# Designing a minibinder against TonB

A tryptophan juts from a helix of TonB, an energy transducer from Parvibaculum sp., beside a hydrophobic groove and the open edge of a beta strand. This is the site for a 69-residue minibinder. All structures here are predicted, and every change in binding is a computer model's assessment of them, not a measurement.

Target sequence: PRNAPAFRLASPAPMPPVEAPSAPSISAETRAAGIRAYGSLVWRRIAERKPKGIHLPGTAYVNFALTDEGAIAAIRVARSSGNPELDAMALRTIEAAAPFDPPPPGLTSQDLVFEIPFNFR

Starting binder: QEILRSYIIYLYDEDGNVLESYRASDEPQEPPENLPPGPYVMEFYNEDGEEVGRYYYIIDEDGDYLRIR

Here is the predicted structure of the unmutated complex.
């Protein structure tokens, strides 16, 4: 949020409500819940592998994608921390957590793309 | 530098309550600070009122997050 350009009340902007014209279906709600639940499992497994007791300045933003079997399909440092050792540690942590549990059926490939700001404060 | 592109952003909690709504020139990359732990959805609409994107966030008790999509 520090980088978000939030314009507050610079001009009135009547916005449509959350209830856009096509109300979400029950299967859309189920998919959203599945996305969140699977993401939580992925994140918990990564957290279990994250080294503890390390104090380095910087944050590496890592973007990764999973296959429908839970293997890493792609991984990259989307924004470097400025410290190549921190960047490498972030990549190794996520790679060591793989393969993940298979995702539930019904998720799309975009539902299996993640980004994590890694820091070691 | 150029014609300002605008998104209308809605942030929702797990129960579907709108926590924030605002106009922004870029898609935000991070959730707002100081949100309680839990899942959140951020929806982006263009000026025509069409949803053009969404992110799912899961915020932990330390304030760290995972973004999906």
């Amino acid at each position: 949020p520090r980088n978000a350009p939030a314009f507050r009340l610079a001009s009135p902007a009547p916005m449509p409500p959350v209830e856009a014209p096509s109300a979400p279906s029950i299967s859309a709600e189920t998919r959203a819940a599945g996305i969140r639940a699977y993401g939580s499992l992925v994140w918990r497994r990564i957290a279990e592998r994250k080294p503890k007791g390390i104090h380095l300045p910087g944050t590496a933003y890592v973007n990764f994608a999973l296959t429908d079997e839970g293997a890493i399909a792609a991984i990259r440092v989307a924004r470097s921390s400025g410290n190549p050792e921190l960047d490498a540690m972030a990549l190794r942590t996520i790679e060591a957590a793989a393969p993940f549990d298979p995702p539930p059926p019904g998720l799309t490939s975009q539902d299996l793309v993640f980004e994590i700001p890694f820091n070691f404060r | 530098q150029e014609i300002l592109r605008s998104y209308i952003i809605y942030l929702y909690d797990e129960d579907g309550n709108v926590l924030e709504s605002y106009r922004a020139s870029d898609e935000p990359q991070e959730p707002p600070e100081n949100l309680p732990p839990g899942p959140y959805v951020m929806e982006f609409y263009n000026e025509d009122g069409e949803e053009v994107g969404r992110y799912y966030y899961i915020i932990d008790e330390d304030g760290d997050y995972l973004r999906i999509r």

The binder's fifth strand runs along that open edge, with backbone hydrogen bonds from binder R67 and R69 to target E115 and V113. Its fourth strand lies against the helix, and binder I58, D60, D64 and L66 surround the tryptophan, target W43. Each mutant is made from, and compared with, the best design so far.

1. With E30N+E33P+R67V, computed binding goes down. On the fifth strand, valine keeps the backbone hydrogen bond to target E115 but loses arginine's packing and salt bridge with it. In the binder's loop, N30 only grazes target Y61, where E30 made a hydrogen bond, and position 33 has no steady contact either way. The lost charge pair is a plausible cost, though the replacements cannot be separated here.

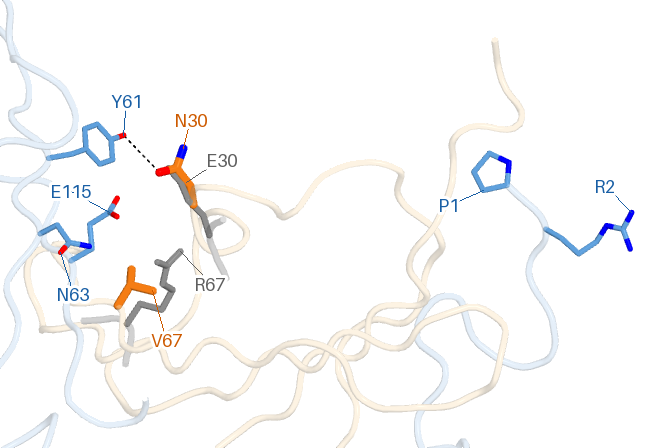
R67V and E30N, with old side chains in gray, new ones in orange, and target residues including Y61 and E115 in blue. Here and below, any dashes link polar atoms that lie close in one sampled model; only those that persist from model to model count as bonds in the text.

2. S21T lowers computed binding. Neither serine nor threonine at this second-strand position holds a contact with the target. The binder shifts and its Y10 leaves target M15, but the contacts do not show why an added methyl group would cause that.

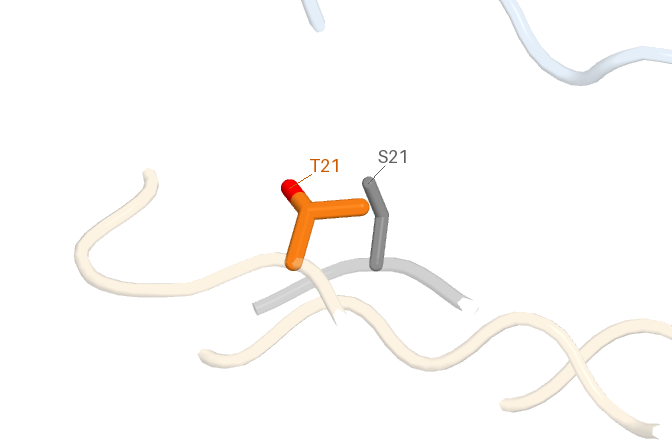
S21T, with no target residue close enough to draw.

3. The modelled interface deteriorates with A24F. This second-strand position has no steady target contact before or after, yet binder I68 loses its packing against target D111, and binder R69 its salt bridge to it. The bulky ring may act indirectly, by changing how the binder sits.

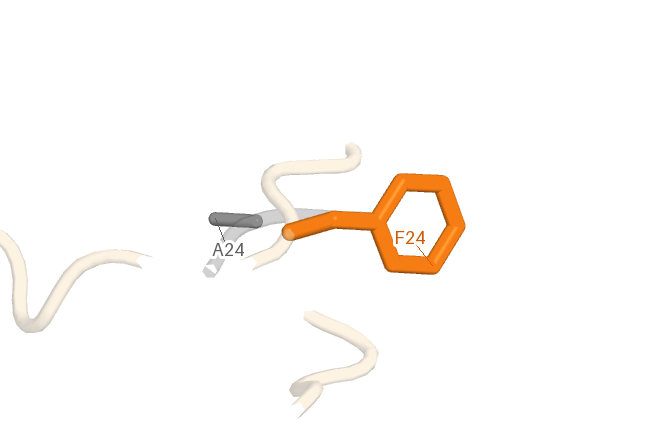
A24F, with the old binder laid onto the new pose and no target residue near enough to draw.

4. P32E sends computed binding down. Neither loop residue engages the target, but the binder moves, losing the hydrogen bond from its D64 to target N119 and the contacts of its I68 and R69 with target D111. Proline restricts the backbone, so it may help hold this loop in shape.

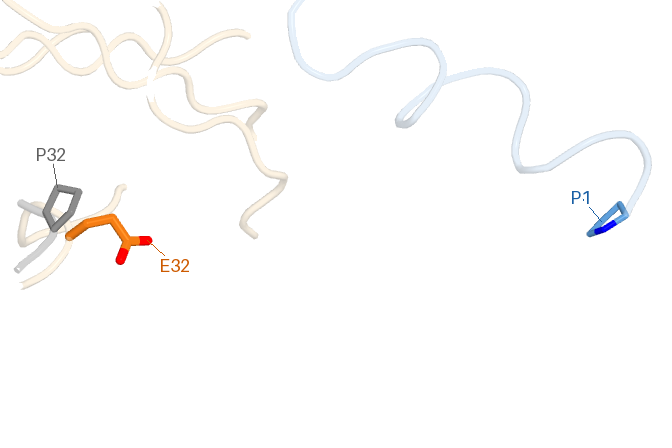
P32E, shown with target P1.

5. For D26R+I58V+R69E, computed binding falls sharply. The model cannot place this mutant reliably, so only the old contacts offer clues. Binder I58 lay against target R36, G39, S40 and W43, and valine offers less surface for that. Binder R69 paired with target D111, which glutamate would tend to repel, while loop residue D26 had no steady contact. No one replacement can be singled out.

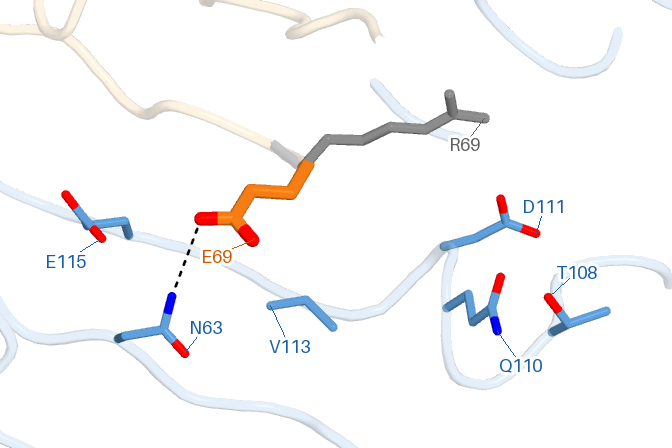
R69E, with target residues including Q110, D111 and V113.

6. L66M raises computed binding. From the fifth strand, leucine touched target W43, F114 and I116. Methionine keeps those partners and also reaches G39 and V42 on the target helix, while binder I58 gains a backbone hydrogen bond to W43. A longer, unbranched hydrophobic side chain seems to fit further into the groove, where glycine leaves room. L66M is carried forward.

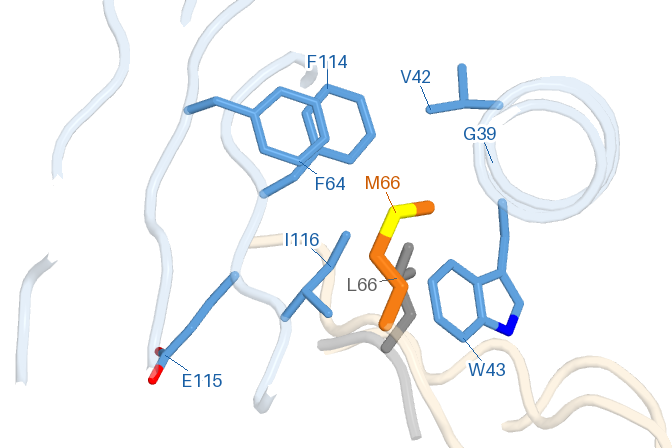
L66M among target G39, V42, W43, F64, F114 and I116.

7. The modelled interface improves with V41T+E47L+I68V. On the binder's third strand, T41 just brushes target R36, where valine had no steady contact, and loop position 47 stays out of the interface. On the fifth strand, V68 rests against target I35 and F114 as isoleucine did. These small differences do not explain the gain or identify its source, and all three replacements are kept.

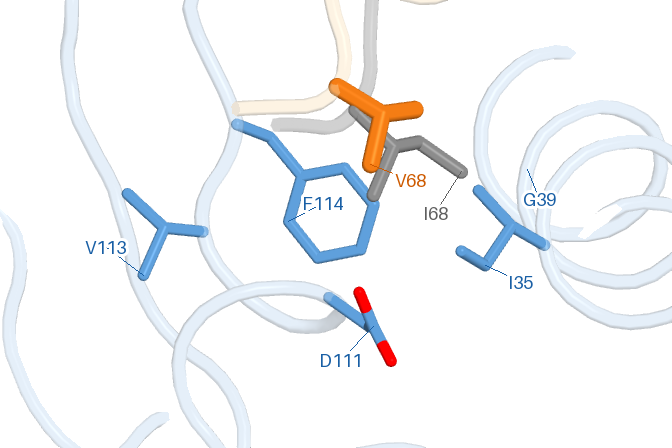
I68V, with target residues including I35, D111 and F114.

8. E20D+E30D+Y65P brings a steep drop in computed binding, leaving no trustworthy bound structure. Binder E20 had no steady contact, E30 hydrogen-bonded to target Y61, and Y65 lay against target P117. Proline is a reasonable suspect, since it removes the aromatic ring and could distort the fifth strand, but the two shortened acids may contribute.

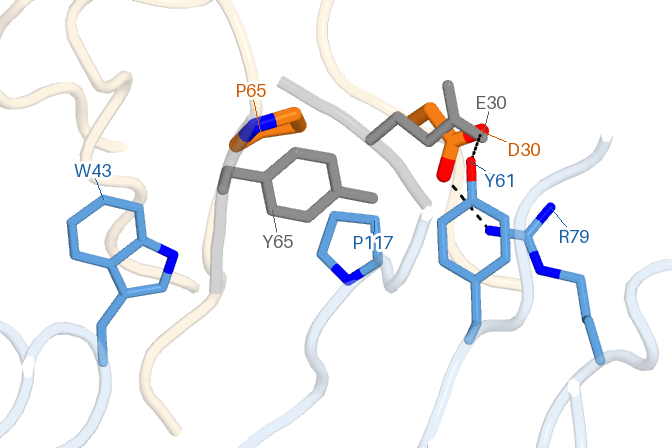
Y65P and E30D, with target W43, Y61, R79 and P117.

9. Computed binding plunges with A24F+I58R+D60R, and the binder's position becomes uncertain. On the fourth strand, I58 and D60 both leaned on target W43, with I58 also covering G39 and S40. Two long, positive side chains probably fit this snug patch poorly, especially near target R36. A24F was already unfavorable alone, so the arginines may not account for the whole loss.

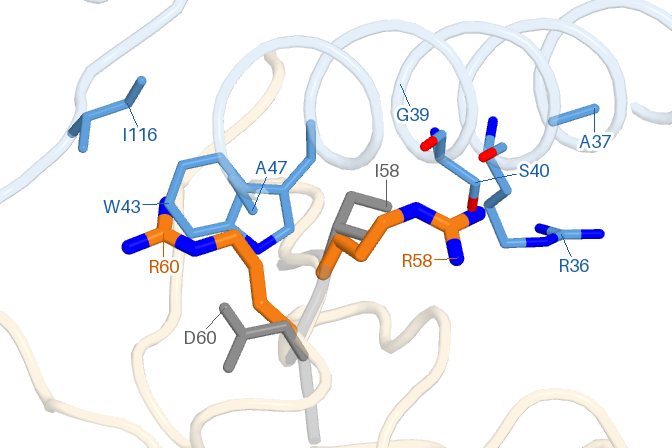
I58R and D60R laid onto the earlier design's pose, with target residues including R36, G39, S40 and W43.

10. With E27V, computed binding goes up. The binder shifts, but neither glutamate nor valine at this loop position makes a steady target contact, so the contacts leave the gain unexplained. E27V joins the best design so far.

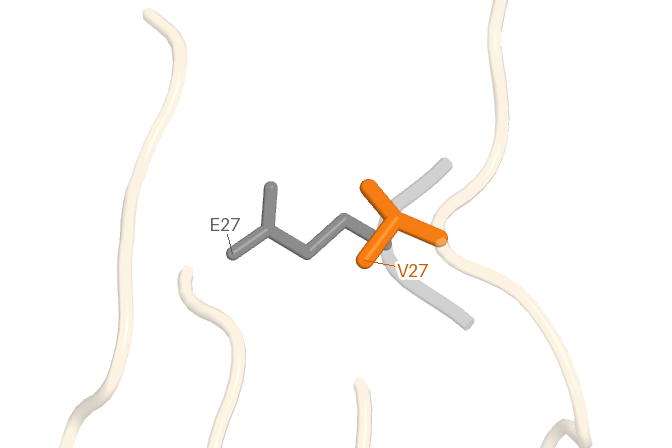
E27V, with no target residue within drawing range.

11. M66I makes the modelled interface deteriorate. By now the methionine touches target F64 as well as G39, V42, W43, F114 and I116. Isoleucine retains only W43, F114 and I116, just the partners leucine had, which supports the idea that reach matters in this groove. Nearby, binder D64 takes over from D60 against target W43 and loses a salt bridge to target K50.

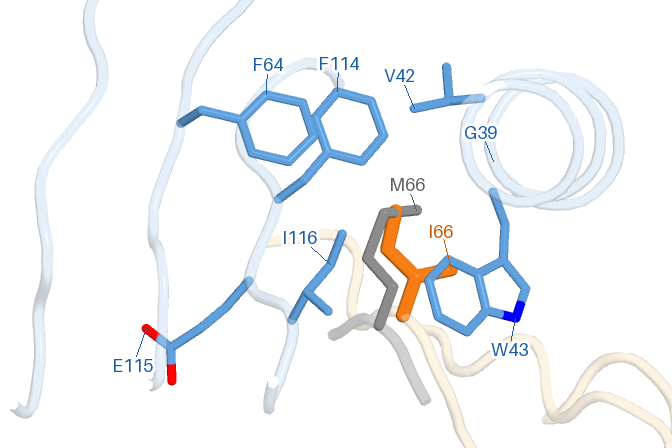
M66I among target G39, V42, W43, F64, F114 and I116.

12. Computed binding declines with R23L+E43L+L47F. None of the old binder residues, on the second strand, the third strand and a loop, had a steady target contact. Now L23 skims target P16, F47 meets target P14, and binder I8 settles against target P17. Extra hydrophobic contact with this proline-rich stretch apparently fails to offset some cost that the contacts do not reveal.

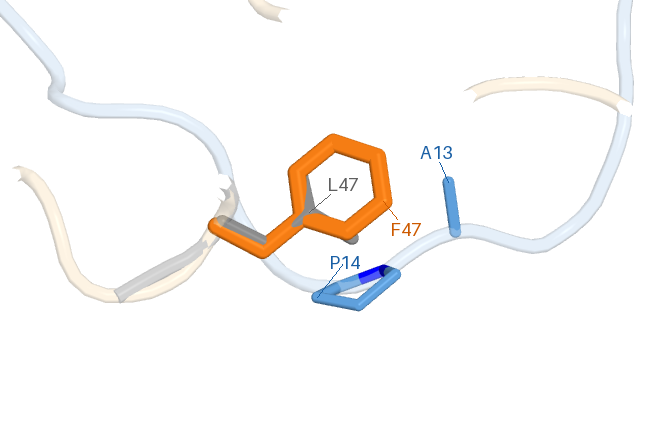
L47F near target A13 and P14, with the old binder laid onto the new pose.

13. R67A cuts computed binding severely. Alanine preserves the backbone hydrogen bond to target E115 but gives up the packing and salt bridge. The binder moves, bringing its L11, V27 and P28 against target F7, while its E30 leaves target Y61 and its V68 leaves target D111. As with the mutant containing R67V, the result suggests that strand pairing needs support from the arginine side chain.

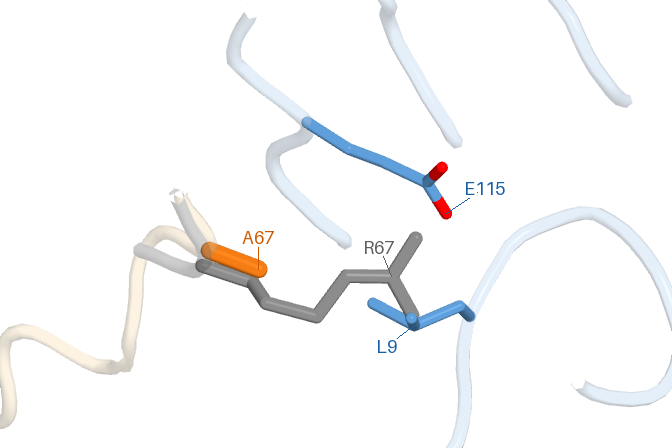
R67A near target L9 and E115, with the old binder laid onto the new pose.

14. E30M leaves computed binding about the same. The binder loop loses its hydrogen bond to target Y61, and methionine finds no steady contact in its place. That bond therefore seems to add little, making it an unlikely explanation for the losses in mutants 1, 8 and 13. The best design so far keeps E30.

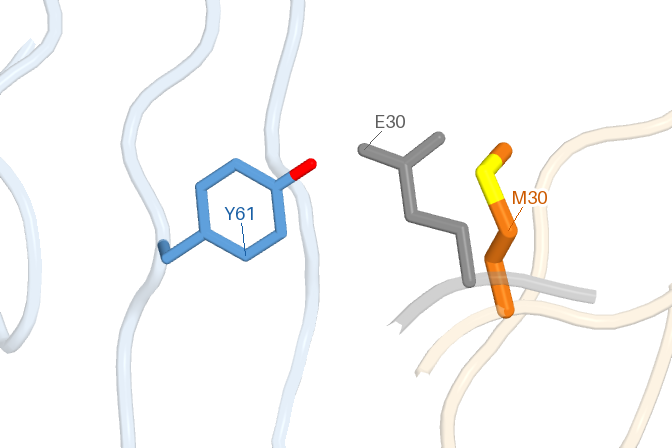
E30M, shown with target Y61.

15. The modelled interface deteriorates badly with Y56R, and no dependable binding arrangement emerges. The fourth-strand tyrosine lay across A32, I35 and R36 of the target helix. Arginine removes that broad ring and would put a positive charge beside target R36, either of which could be costly.

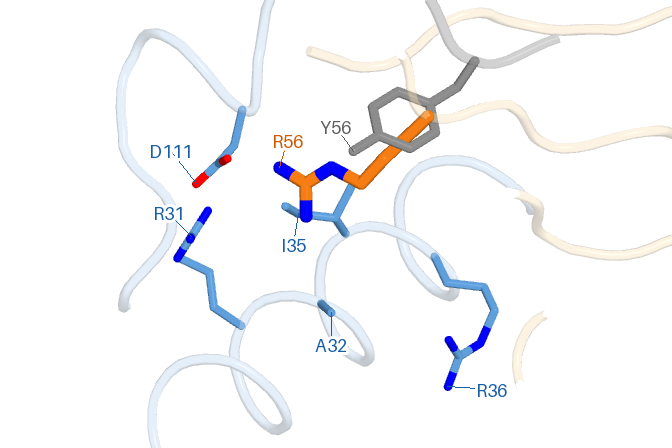
Y56R, with target R31, A32, I35, R36 and D111.

16. With P39A, computed binding is essentially unchanged. Alanine on the third strand sits against target R36 as proline did, so the ring appears dispensable. Binder Y10 and Y45 pick up contacts with target V18 and P21, respectively, without a net benefit. The replacement is not kept.

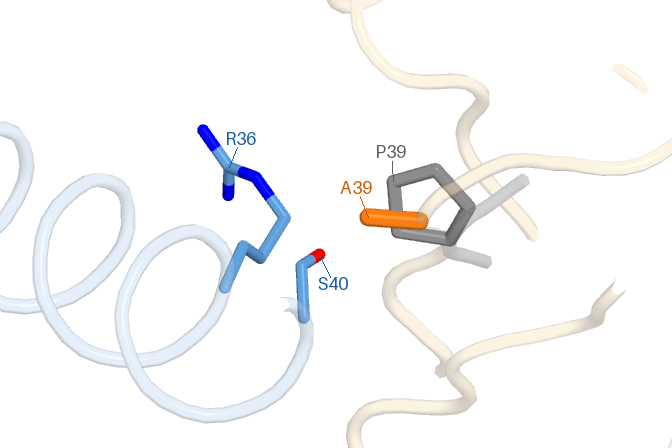
P39A beside target R36 and S40.

17. Y56H drives computed binding far down. Histidine still touches target A32, I35 and R36, but the binder shifts and its V68 loses target D111. New contacts from binder Y10 to the backbone of target P17, and from binder Y45 to target P21, do not compensate. Together with Y56R, this suggests that the helix patch prefers a large, fairly hydrophobic ring to a smaller polar ring or a charged chain.

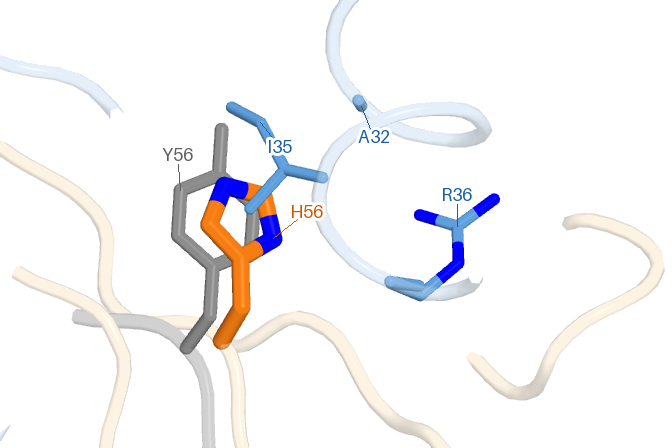
Y56H beside target A32, I35 and R36.

18. I8L+Y45W+Y65V causes a large fall in computed binding, and the model finds no convincing placement. Binder I8 and Y45, on the first and third strands, had no steady target contact, whereas Y65 rested on target P117. Both mutants that remove Y65 fare very poorly, hinting that its ring matters, but each carries other replacements that could be responsible.

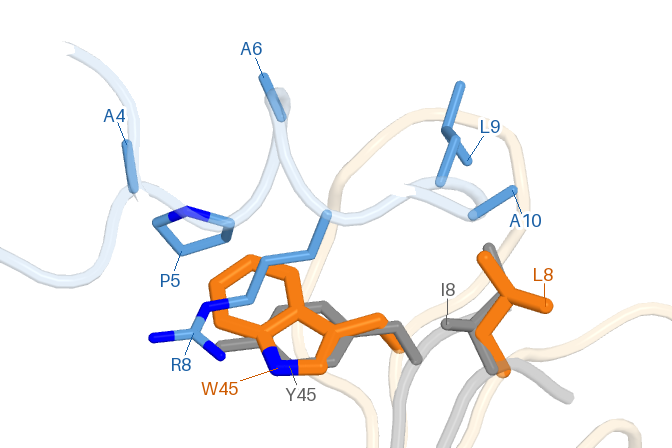
Y45W and I8L laid onto the earlier design's pose, with target residues including P5, R8 and L9.

19. Computed binding drops steeply with M66N, and the binder can no longer be positioned with confidence. Methionine occupied the groove lined by target G39, V42, W43, F64, F114 and I116. Asparagine is shorter and polar, so it would probably leave space unfilled and bury an amide with few hydrogen-bonding partners.

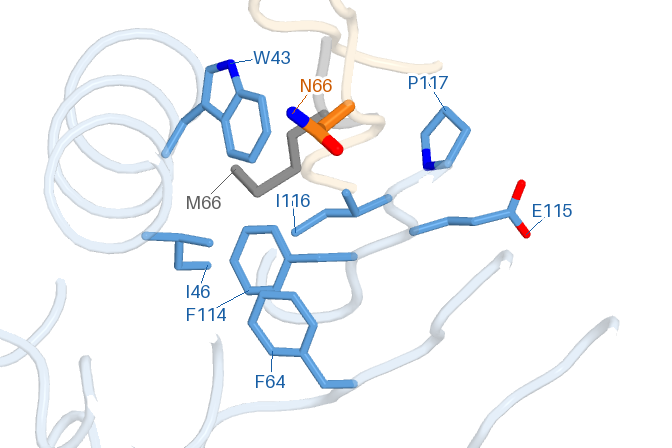
M66N laid onto the earlier design's pose, with target residues including W43, F64, F114 and I116.

The best design overall is mutant 10, which carries E27V+V41T+E47L+L66M+I68V relative to the start. Its computed binding is far better than the starting binder's, and its interface is predicted with confidence.

Final binder: QEILRSYIIYLYDEDGNVLESYRASDVPQEPPENLPPGPYTMEFYNLDGEEVGRYYYIIDEDGDYMRVR

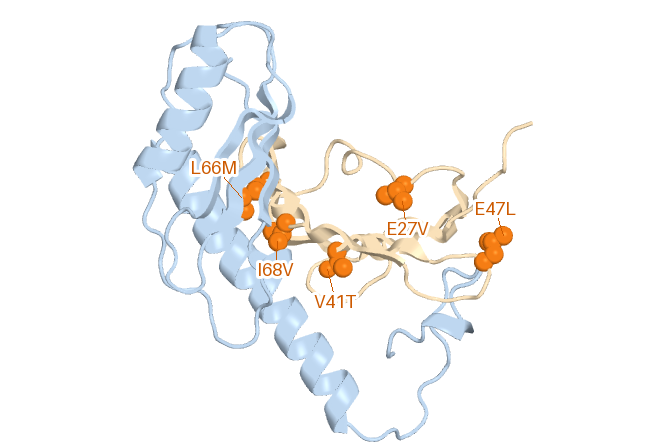
The final complex, with the target in pale blue, the binder in pale orange, and side chains that differ from the start as orange spheres.

So what does this target want? The predictions favor a long, flexible hydrophobic side chain at binder position 66, reaching into the groove between target W43 and F114. Methionine does better than leucine or isoleucine, and far better than asparagine. Along the target's strand edge, they favor backbone pairing with V113 and E115, reinforced by a salt bridge from binder R67 to E115. Against target A32, I35 and R36, they strongly prefer tyrosine at binder position 56 to histidine or arginine.

The evidence is less direct for binder I58 and D60 against target W43, binder Y65 against target P117, and binder R69, because these change only alongside other residues. Keeping them is the cautious choice, as is a branched hydrophobic residue at position 68 for target I35 and F114. Binder positions 30 and 39 tolerate methionine and alanine, respectively.

The predictions argue against making the hydrophobic contacts more polar or trimming R67 and, more tentatively, against arginines beside target W43 or proline in the pairing strand. Extra contacts with the target's proline-rich stretch come with no net computed gain. Positions outside the interface also need care, since S21T, A24F and P32E each lower computed binding, while E27V raises it.